# Substitutions in a minibinder against a nucleotidyltransferase

The target was a nucleotidyltransferase from a Thermoleophilaceae bacterium.

Target sequence: MSDLDLRGLLATLTEQNVDFVVIGGVAVAAHGYVRATADLDVVPDPSSANADRLARALASLEATLPQSGGRSFIAAGDVTALKRRRNMTLETNHGGIDIVQQAPGVPSFPALAESAVQTELLGLPVRVTSLEHLRQMKAARGSAQDLADLENLPDG

Starting binder sequence: QEIKLSSKTKSIIEQFEIFFEVQVSTGKLTEEEAKKEILKKIKKMAKVNPKDYKEYEKAIKEIFKER

Predicted complex (target, then binder):
């Protein structure tokens, strides 16, 4: 398992023109609470064209599927799963990435993108989820880390 | 002798850069306020893990040289 290299992950997604919004621990840092995070969490645009771009990015990152015995992300079924809006947890040569498409508290991509903060992260143009949506996602999931994040994030 | 940063420390530094970039660009914190928050957290981390102090000190200098 590679340690997280955020610049490498974001650069590859950007180079392949993947349309996505950053959520999770990186978004928590962006909104004012820095703590260690194990992976990059993103919500992609669900369009078929964007799923193809995301698949190319994941292949170039040498992504593997730890929940499928660590096999490579290259099968036609993997691209189909992205197009059917399945969630995927992957390991890459730059660390872990979670593709979140349908989960409790996650708004539709258009709603998420409309409210997103347009910014630069590590010199790369990216969109980061709004604080409101970030709090919504963490409240719905409610893990121990989510609750700690809610306590430490600034008041909206 | 040059201090090499561990992969974990490099990841944390990237997240501090993200914090700085967004908080300052959105106007939630001034650059001075953001730098103070970063220094505060790094000093806390160095107290808990004093072996990493030189690593954290180099990281602080890297973060603030370009700002």
């Amino acid at each position: 398992m590679s340690d997280l290299d955020l610049r490498g992950l974001l650069a590859t997604l950007t180079e392949q023109n993947v349309d996505f919004v950053v959520i999770g621990g990186v978004a928590v840092a962006a909104h004012g609470y820095v703590r260690a995070t194990a992976d990059l969490d993103v919500v992609p645009d669900p369009s078929s064209a964007n799923a193809d771009r995301l698949a190319r990015a994941l292949a170039s990152l040498e992504a593997t599927l730890p929940q499928s015995g660590g096999r490579s992300f290259i099968a036609a079924g993997d691209v189909t799963a992205l197009k059917r809006r399945r969630n995927m947890t992957l390991e890459t040569n730059h660390g872990g990435i979670d593709i979140v498409q349908q989960a409790p508290g996650v708004p539709s991509f258009p709603a998420l993108a409309e409210s997103a903060v347009q910014t630069e992260l590590l010199g790369l143009p990216v969109r980061v989820t709004s604080l409101e949506h970030l709090r919504q996602m963490k409240a719905a999931r409610g893990s121990a880390q989510d609750l700690a994040d809610l306590e430490n994030l600034p008041d909206g | 002798q040059e201090i090499k940063l561990s992969s974990k420390t490099k990841s944390i530094i990237e997240q501090f850069e993200i914090f700085f970039e967004v908080q300052v660009s959105t106007g939630k914190l001034t650059e001075e306020e953001a730098k103070k928050e970063i220094l505060k957290k790094i000093k806390k981390m160095a107290k808990v893990n004093p072996k990493d102090y030189k690593e954290y000190e180099k990281a602080i200098k890297e973060i603030f040289k370009e700002r």

All structures were predicted, and the binding outcomes were computed from them rather than measured.

Round 1. Judged against the starting design, which served as the first template, changing binder glutamate 21 to lysine conferred essentially no change in predicted binding. In the binder's first helix, Glu21 had rested against target Leu121 and hydrogen-bonded to the backbone of Leu122. Lys21 instead formed a salt bridge with target Glu120, apparently an even exchange. The template was retained.

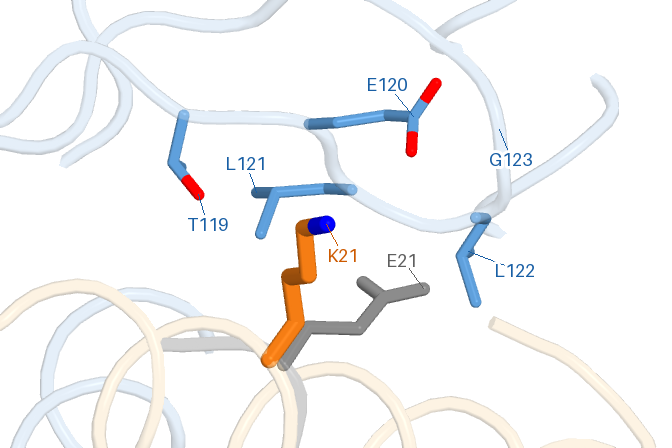
Binder glutamate 21 (gray) to lysine (orange), with target residues Thr119 to Gly123 (blue). The close-ups each come from a single predicted structure, whose polar contacts are dashed; the text follows the consensus of the predictions, so the two can differ.

Round 2. The binder bearing glutamine 23 to histidine was predicted to stick to the target less well than the template. Gln23, in the first helix, had hydrogen-bonded to the backbone of target Ala30. The variant could not be placed reliably on the target, so the histidine's contacts were unknown, although its rigid ring may have been unable to reproduce that bond. Glutamine was kept.

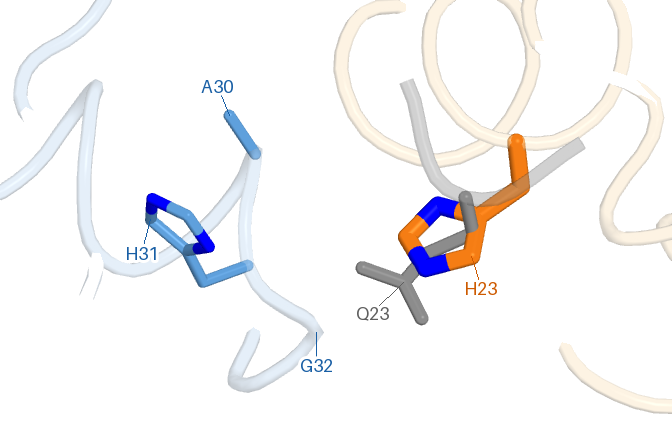
Binder glutamine 23 to histidine, with target Ala30, His31 and Gly32.

Round 3. Changing lysine 41 to asparagine left the modelled complex about as stable as before. From the binder's second helix, both side chains only grazed target Val34, which suggested that little depended on the length or charge of this residue. The substitution was not adopted.

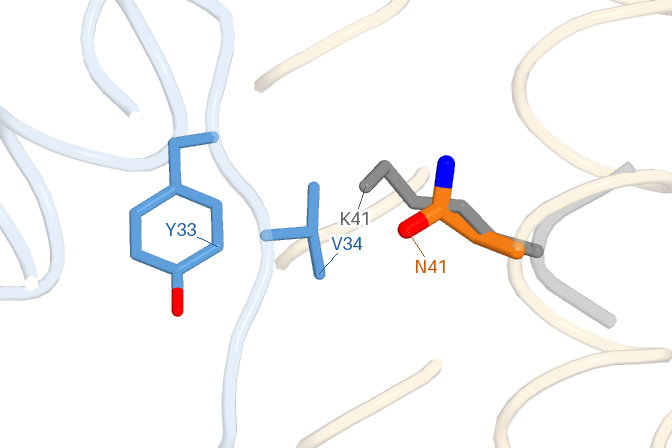
Binder lysine 41 to asparagine, near target Tyr33 and Val34.

Round 4. The glutamine 15 to methionine substitution was predicted to leave the binder far better able to bind the target. Gln15, in the first helix, had made only glancing contact with target Leu6, Gly25, Ala29, Val34, Arg35 and Thr37, whereas Met15 settled against Val26, Ala29 and Thr37. Binder Ser11 and Ile12 also gained contact with target Ala36, and Ser11 hydrogen-bonded to the backbone of target Thr37. A flexible, nonpolar side chain probably suited this largely hydrophobic site better than a polar amide and helped seat the neighboring helical turn. This variant became the template.

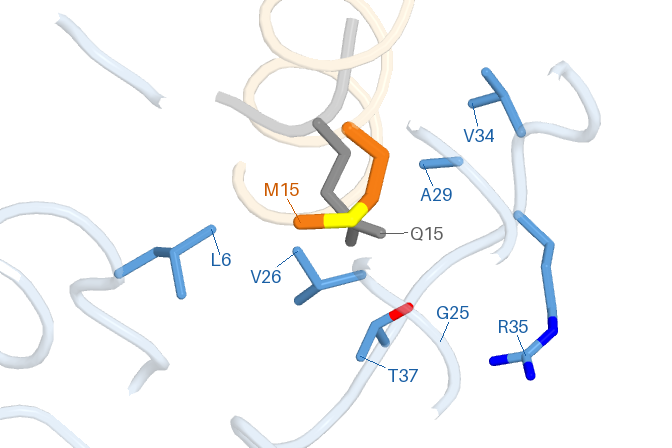
Binder glutamine 15 to methionine, among target residues including Val26, Ala29 and Thr37.

Round 5. Against the new template, the glutamate 14 to leucine variant won on predicted affinity. Glu14, in the first helix, had contacted target Leu6 and hydrogen-bonded to its backbone, but lay close to the negative charge of target Asp5. Leu14 gave up the hydrogen bond and nestled among target Leu4, Leu6 and Leu122. The gain plausibly reflected both added hydrophobic contact and relief of charge repulsion. Leu14 was carried forward with Met15.

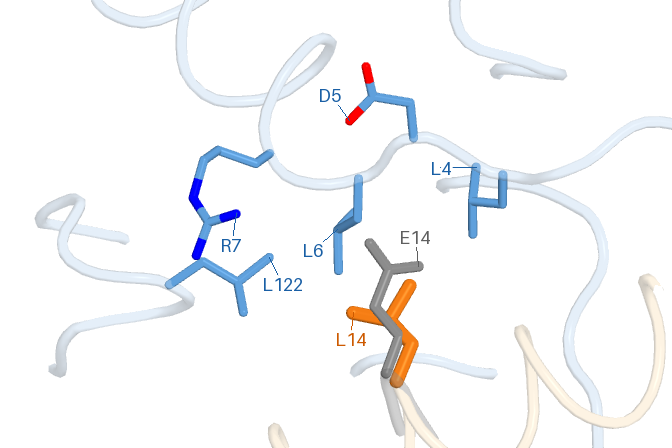
Binder glutamate 14 to leucine, with target Leu4, Asp5, Leu6, Arg7 and Leu122.

Round 6. Relative to the template, glutamine 23 to aspartate conferred diminished predicted binding. The hydrogen bond to the backbone of target Ala30 disappeared, and Asp23 scarcely reached that residue. New contacts from binder Glu21 to target Leu122 and from binder Lys41 to the backbone of target Gly32 did not compensate. Together with the histidine result, this suggested that the site favored both the reach and the hydrogen-donating amide of glutamine, which was retained.

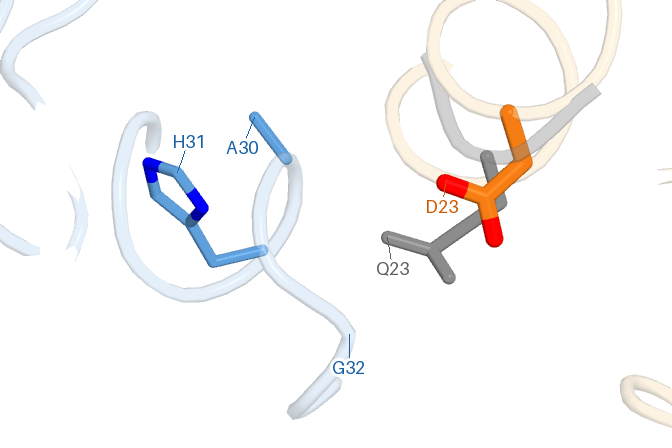
Binder glutamine 23 to aspartate, with target Ala30, His31 and Gly32.

Round 7. The binder bearing glutamate 17 to arginine was expected to hold the target about as well as the template. Glu17, in the first helix, had only brushed target Leu122, and Arg17 found no lasting partner. Binder Glu21 meanwhile shifted its packing from target Leu121 to Leu122. The charge reversal was probably tolerated because the position was peripheral, and the template stood.

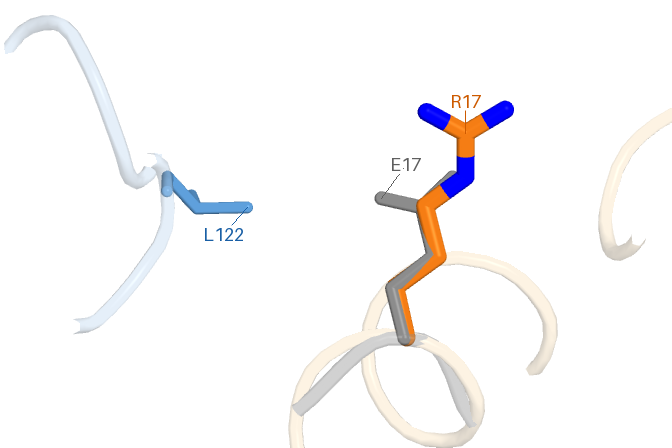
Binder glutamate 17 to arginine, beside target Leu122.

Round 8. Changing glutamate 21 to phenylalanine left the computed stability of the complex essentially unchanged. The ring lay against target Glu120, replacing the contact with Leu121 and the hydrogen bond to the Leu122 backbone. Binder Lys8 gained contact with target Ala36, while binder Ile18 lost contact with target Leu122. Aromatic bulk offered no evident net benefit and was not kept.

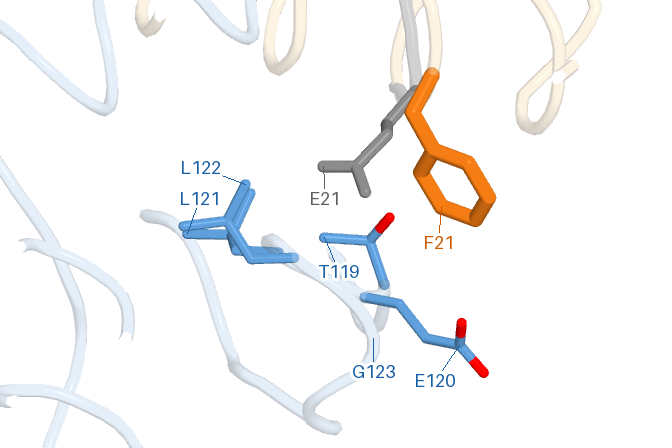
Binder glutamate 21 to phenylalanine, with target residues Thr119 to Gly123.

Round 9. The glutamate 21 to leucine substitution was predicted to leave the binder about equally able to bind. Leu21 leaned on target Leu121 and Leu122 but could not make glutamate's hydrogen bond. Binder Leu14 lost contact with target Leu122, and binder Lys41 gained a hydrogen bond to the backbone of target Gly32. As with lysine and phenylalanine, gains and losses seemed to cancel, and Glu21 remained.

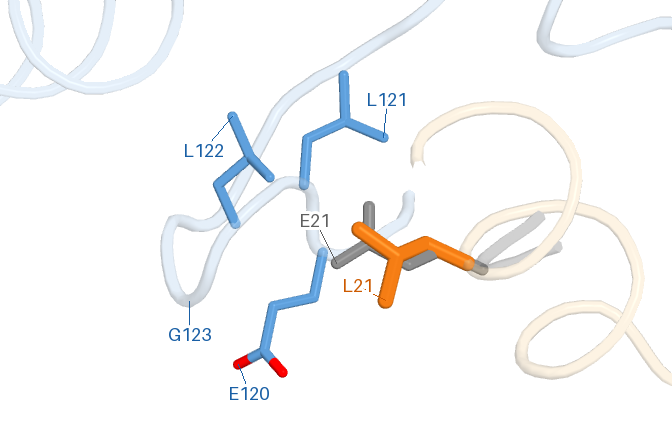
Binder glutamate 21 to leucine, with target residues Glu120 to Gly123.

Round 10. Against the template, the phenylalanine 16 to tyrosine variant roughly tied on predicted affinity. At this first-helix position, both rings rested on target Val34, which binder Met15 also contacted in the variant. The added hydroxyl found no hydrogen-bonding partner on the target, consistent with the neutral result. The template was unchanged.

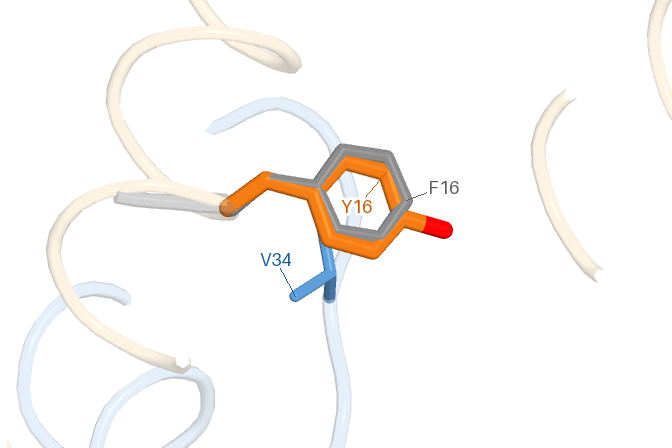
Binder phenylalanine 16 to tyrosine, beside target Val34.

Round 11. Judged against the template, phenylalanine 16 to methionine conferred improved predicted binding. Met16 maintained the contact with target Val34, while binder Lys8 gained contact with target Ala36 and binder Gln23 with target Gly32. A flexible side chain may have let the helix settle more closely than either aromatic ring allowed. Met16 joined Leu14 and Met15 in the template.

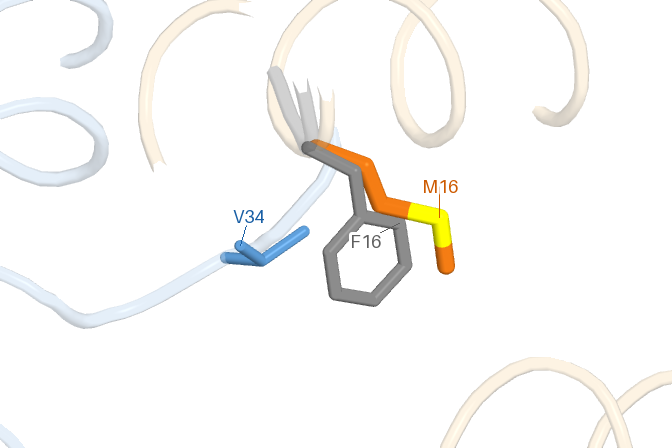
Binder phenylalanine 16 to methionine, beside target Val34.

Round 12. The binder bearing serine 25 to lysine was predicted to stick to the target less well than the template. Ser25, late in the first helix, had lightly touched target Thr119. Lys25 reached target Glu120 and formed a salt bridge, but binder Gln23 lost its contact with target Gly32. The ion pair may have been worth too little to offset the disturbance nearby. Serine was retained.

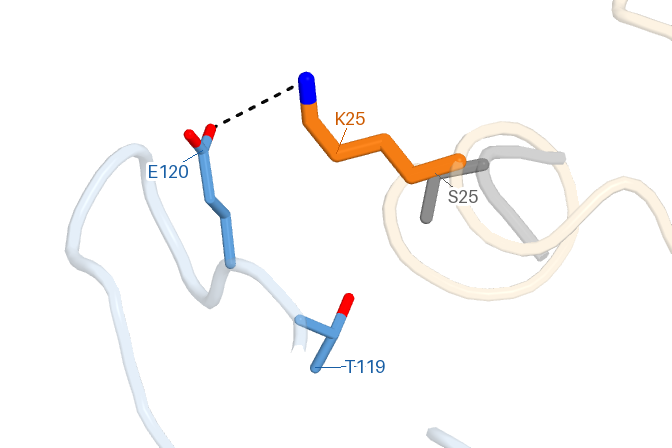
Binder serine 25 to lysine, with target Thr119 and Glu120.

Round 13. Changing isoleucine 18 to valine destabilized the modelled complex. From the middle of the first helix, Ile18 had contacted target Leu6, Ala29, Ala30, Leu121 and Leu122. The smaller valine picked up target Val26 but no longer reached Leu6 or Leu122. Binder Lys8 and Leu14 also lost their respective contacts with target Ala36 and Leu122, and new contacts around target Thr119 did not rescue the variant. Isoleucine's extra carbon probably helped fill this hydrophobic site, and Ile18 was kept.

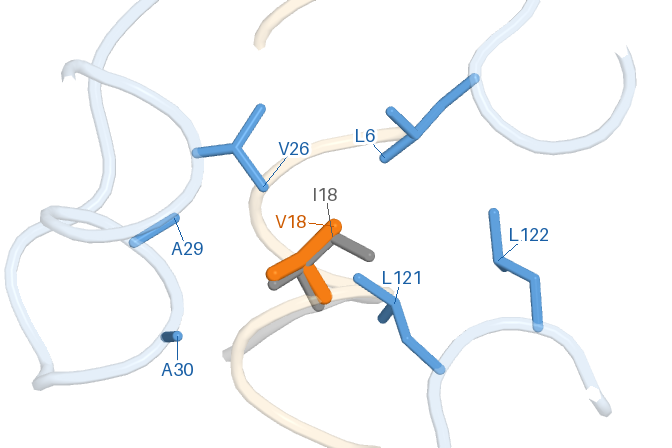
Binder isoleucine 18 to valine, with target Leu6, Val26, Ala29, Ala30, Leu121 and Leu122.

Round 14. The methionine 45 to asparagine substitution was predicted to leave the binder less able to bind. Neither residue at this second-helix position made persistent contact with the target, so the contacts did not explain the loss. Asparagine, being polar and a poor helix former, may have weakened the binder's own fold. The substitution was discarded.

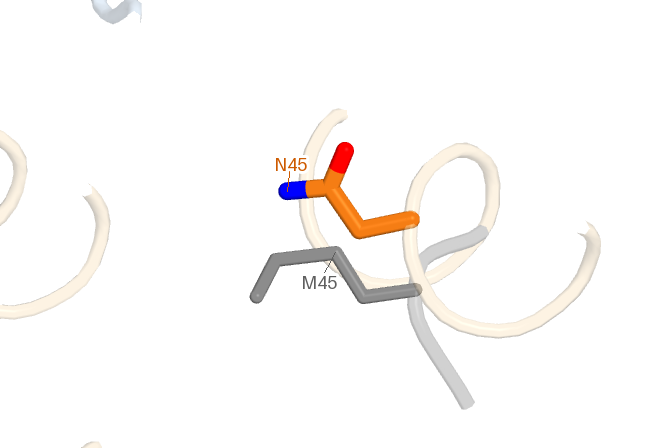
Binder methionine 45 to asparagine, with no target residue close enough to be drawn.

Round 15. Against the template, the isoleucine 13 to valine variant lost on predicted affinity. Although this position lay in the first helix, neither side chain steadily engaged the target. Poorer packing within the binder was a possible cause, but the interface offered no explanation. Isoleucine stayed.

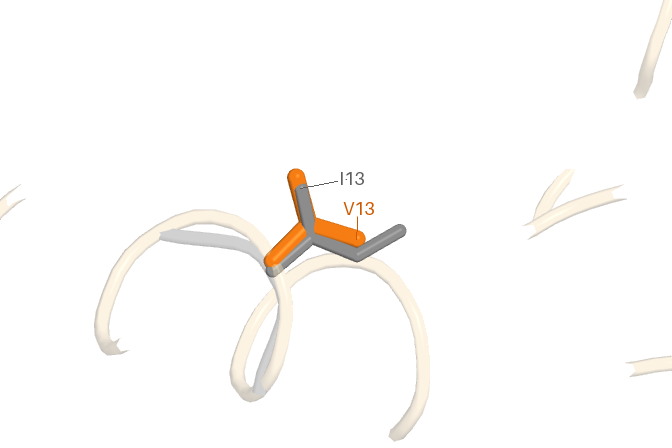
Binder isoleucine 13 to valine, with no target residue near enough to show.

Round 16. Compared with the template, arginine 67 to glutamine conferred no appreciable change in predicted binding. This loop residue at the binder's C-terminus had no lasting contact with the target in either form, which probably made its charge unimportant. The template was retained.

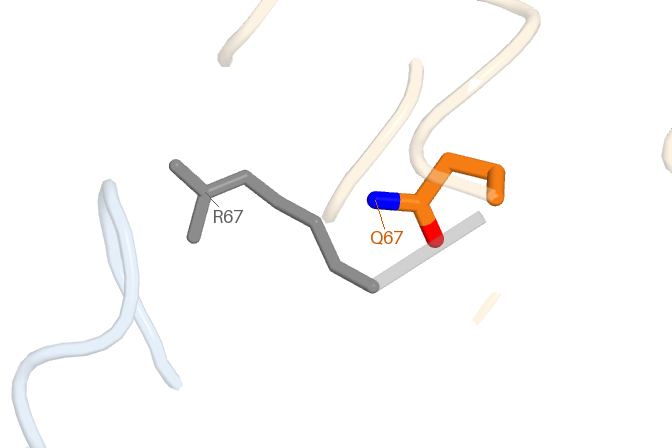
Binder arginine 67 to glutamine, with the old binder laid onto the new pose and no target residue close enough to be drawn.

The best design was the template established in round 11, which combined glutamate 14 to leucine, glutamine 15 to methionine and phenylalanine 16 to methionine. It was predicted to bind far better than the starting design, and its interface was modelled with confidence.

Final binder sequence: QEIKLSSKTKSIILMMEIFFEVQVSTGKLTEEEAKKEILKKIKKMAKVNPKDYKEYEKAIKEIFKER

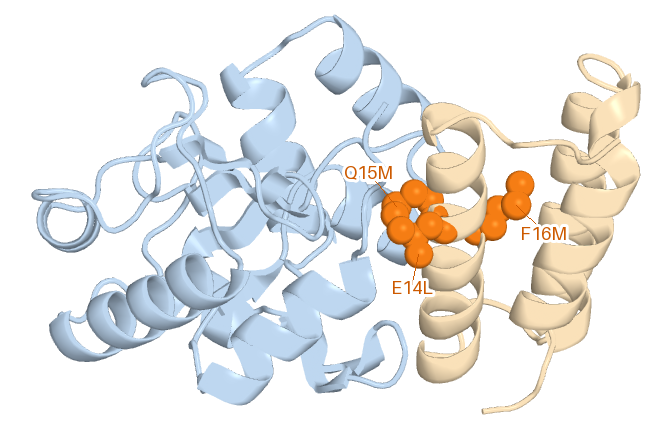
The whole final complex, with the target in pale blue, the binder in pale orange and the side chains that differ from the start as orange spheres.

Overall, the predictions favored a binder whose first helix presented an aliphatic, hydrophobic face to the target. The largest gain came from methionine at binder position 15, against target Val26, Ala29 and Thr37. Leucine at position 14 suited target Leu4, Leu6 and Leu122, and methionine at position 16 suited target Val34 better than the aromatic residues tested. Isoleucine at position 18 spanned target Leu6, Ala29, Ala30, Leu121 and Leu122. Polar contacts flanked this face, with glutamine preferred at position 23, where it hydrogen-bonded to the backbone of target Ala30. Other supporting contacts came from positions that were never varied: binder Ser7 and Lys10 with target Asp3, binder Ser11 with target Thr37, and binder Phe19 with target Gly32 and Val34.

The predictions disfavored the original polar residues at binder positions 14 and 15, shortening Ile18 to valine, histidine or aspartate at position 23, and lysine at position 25. They also favored preserving binder Ile13 and Met45, even though neither steadily touched the target. Binder positions 17, 21, 41 and 67 tolerated the substitutions tried, and salt bridges to target Glu120 brought no predicted benefit.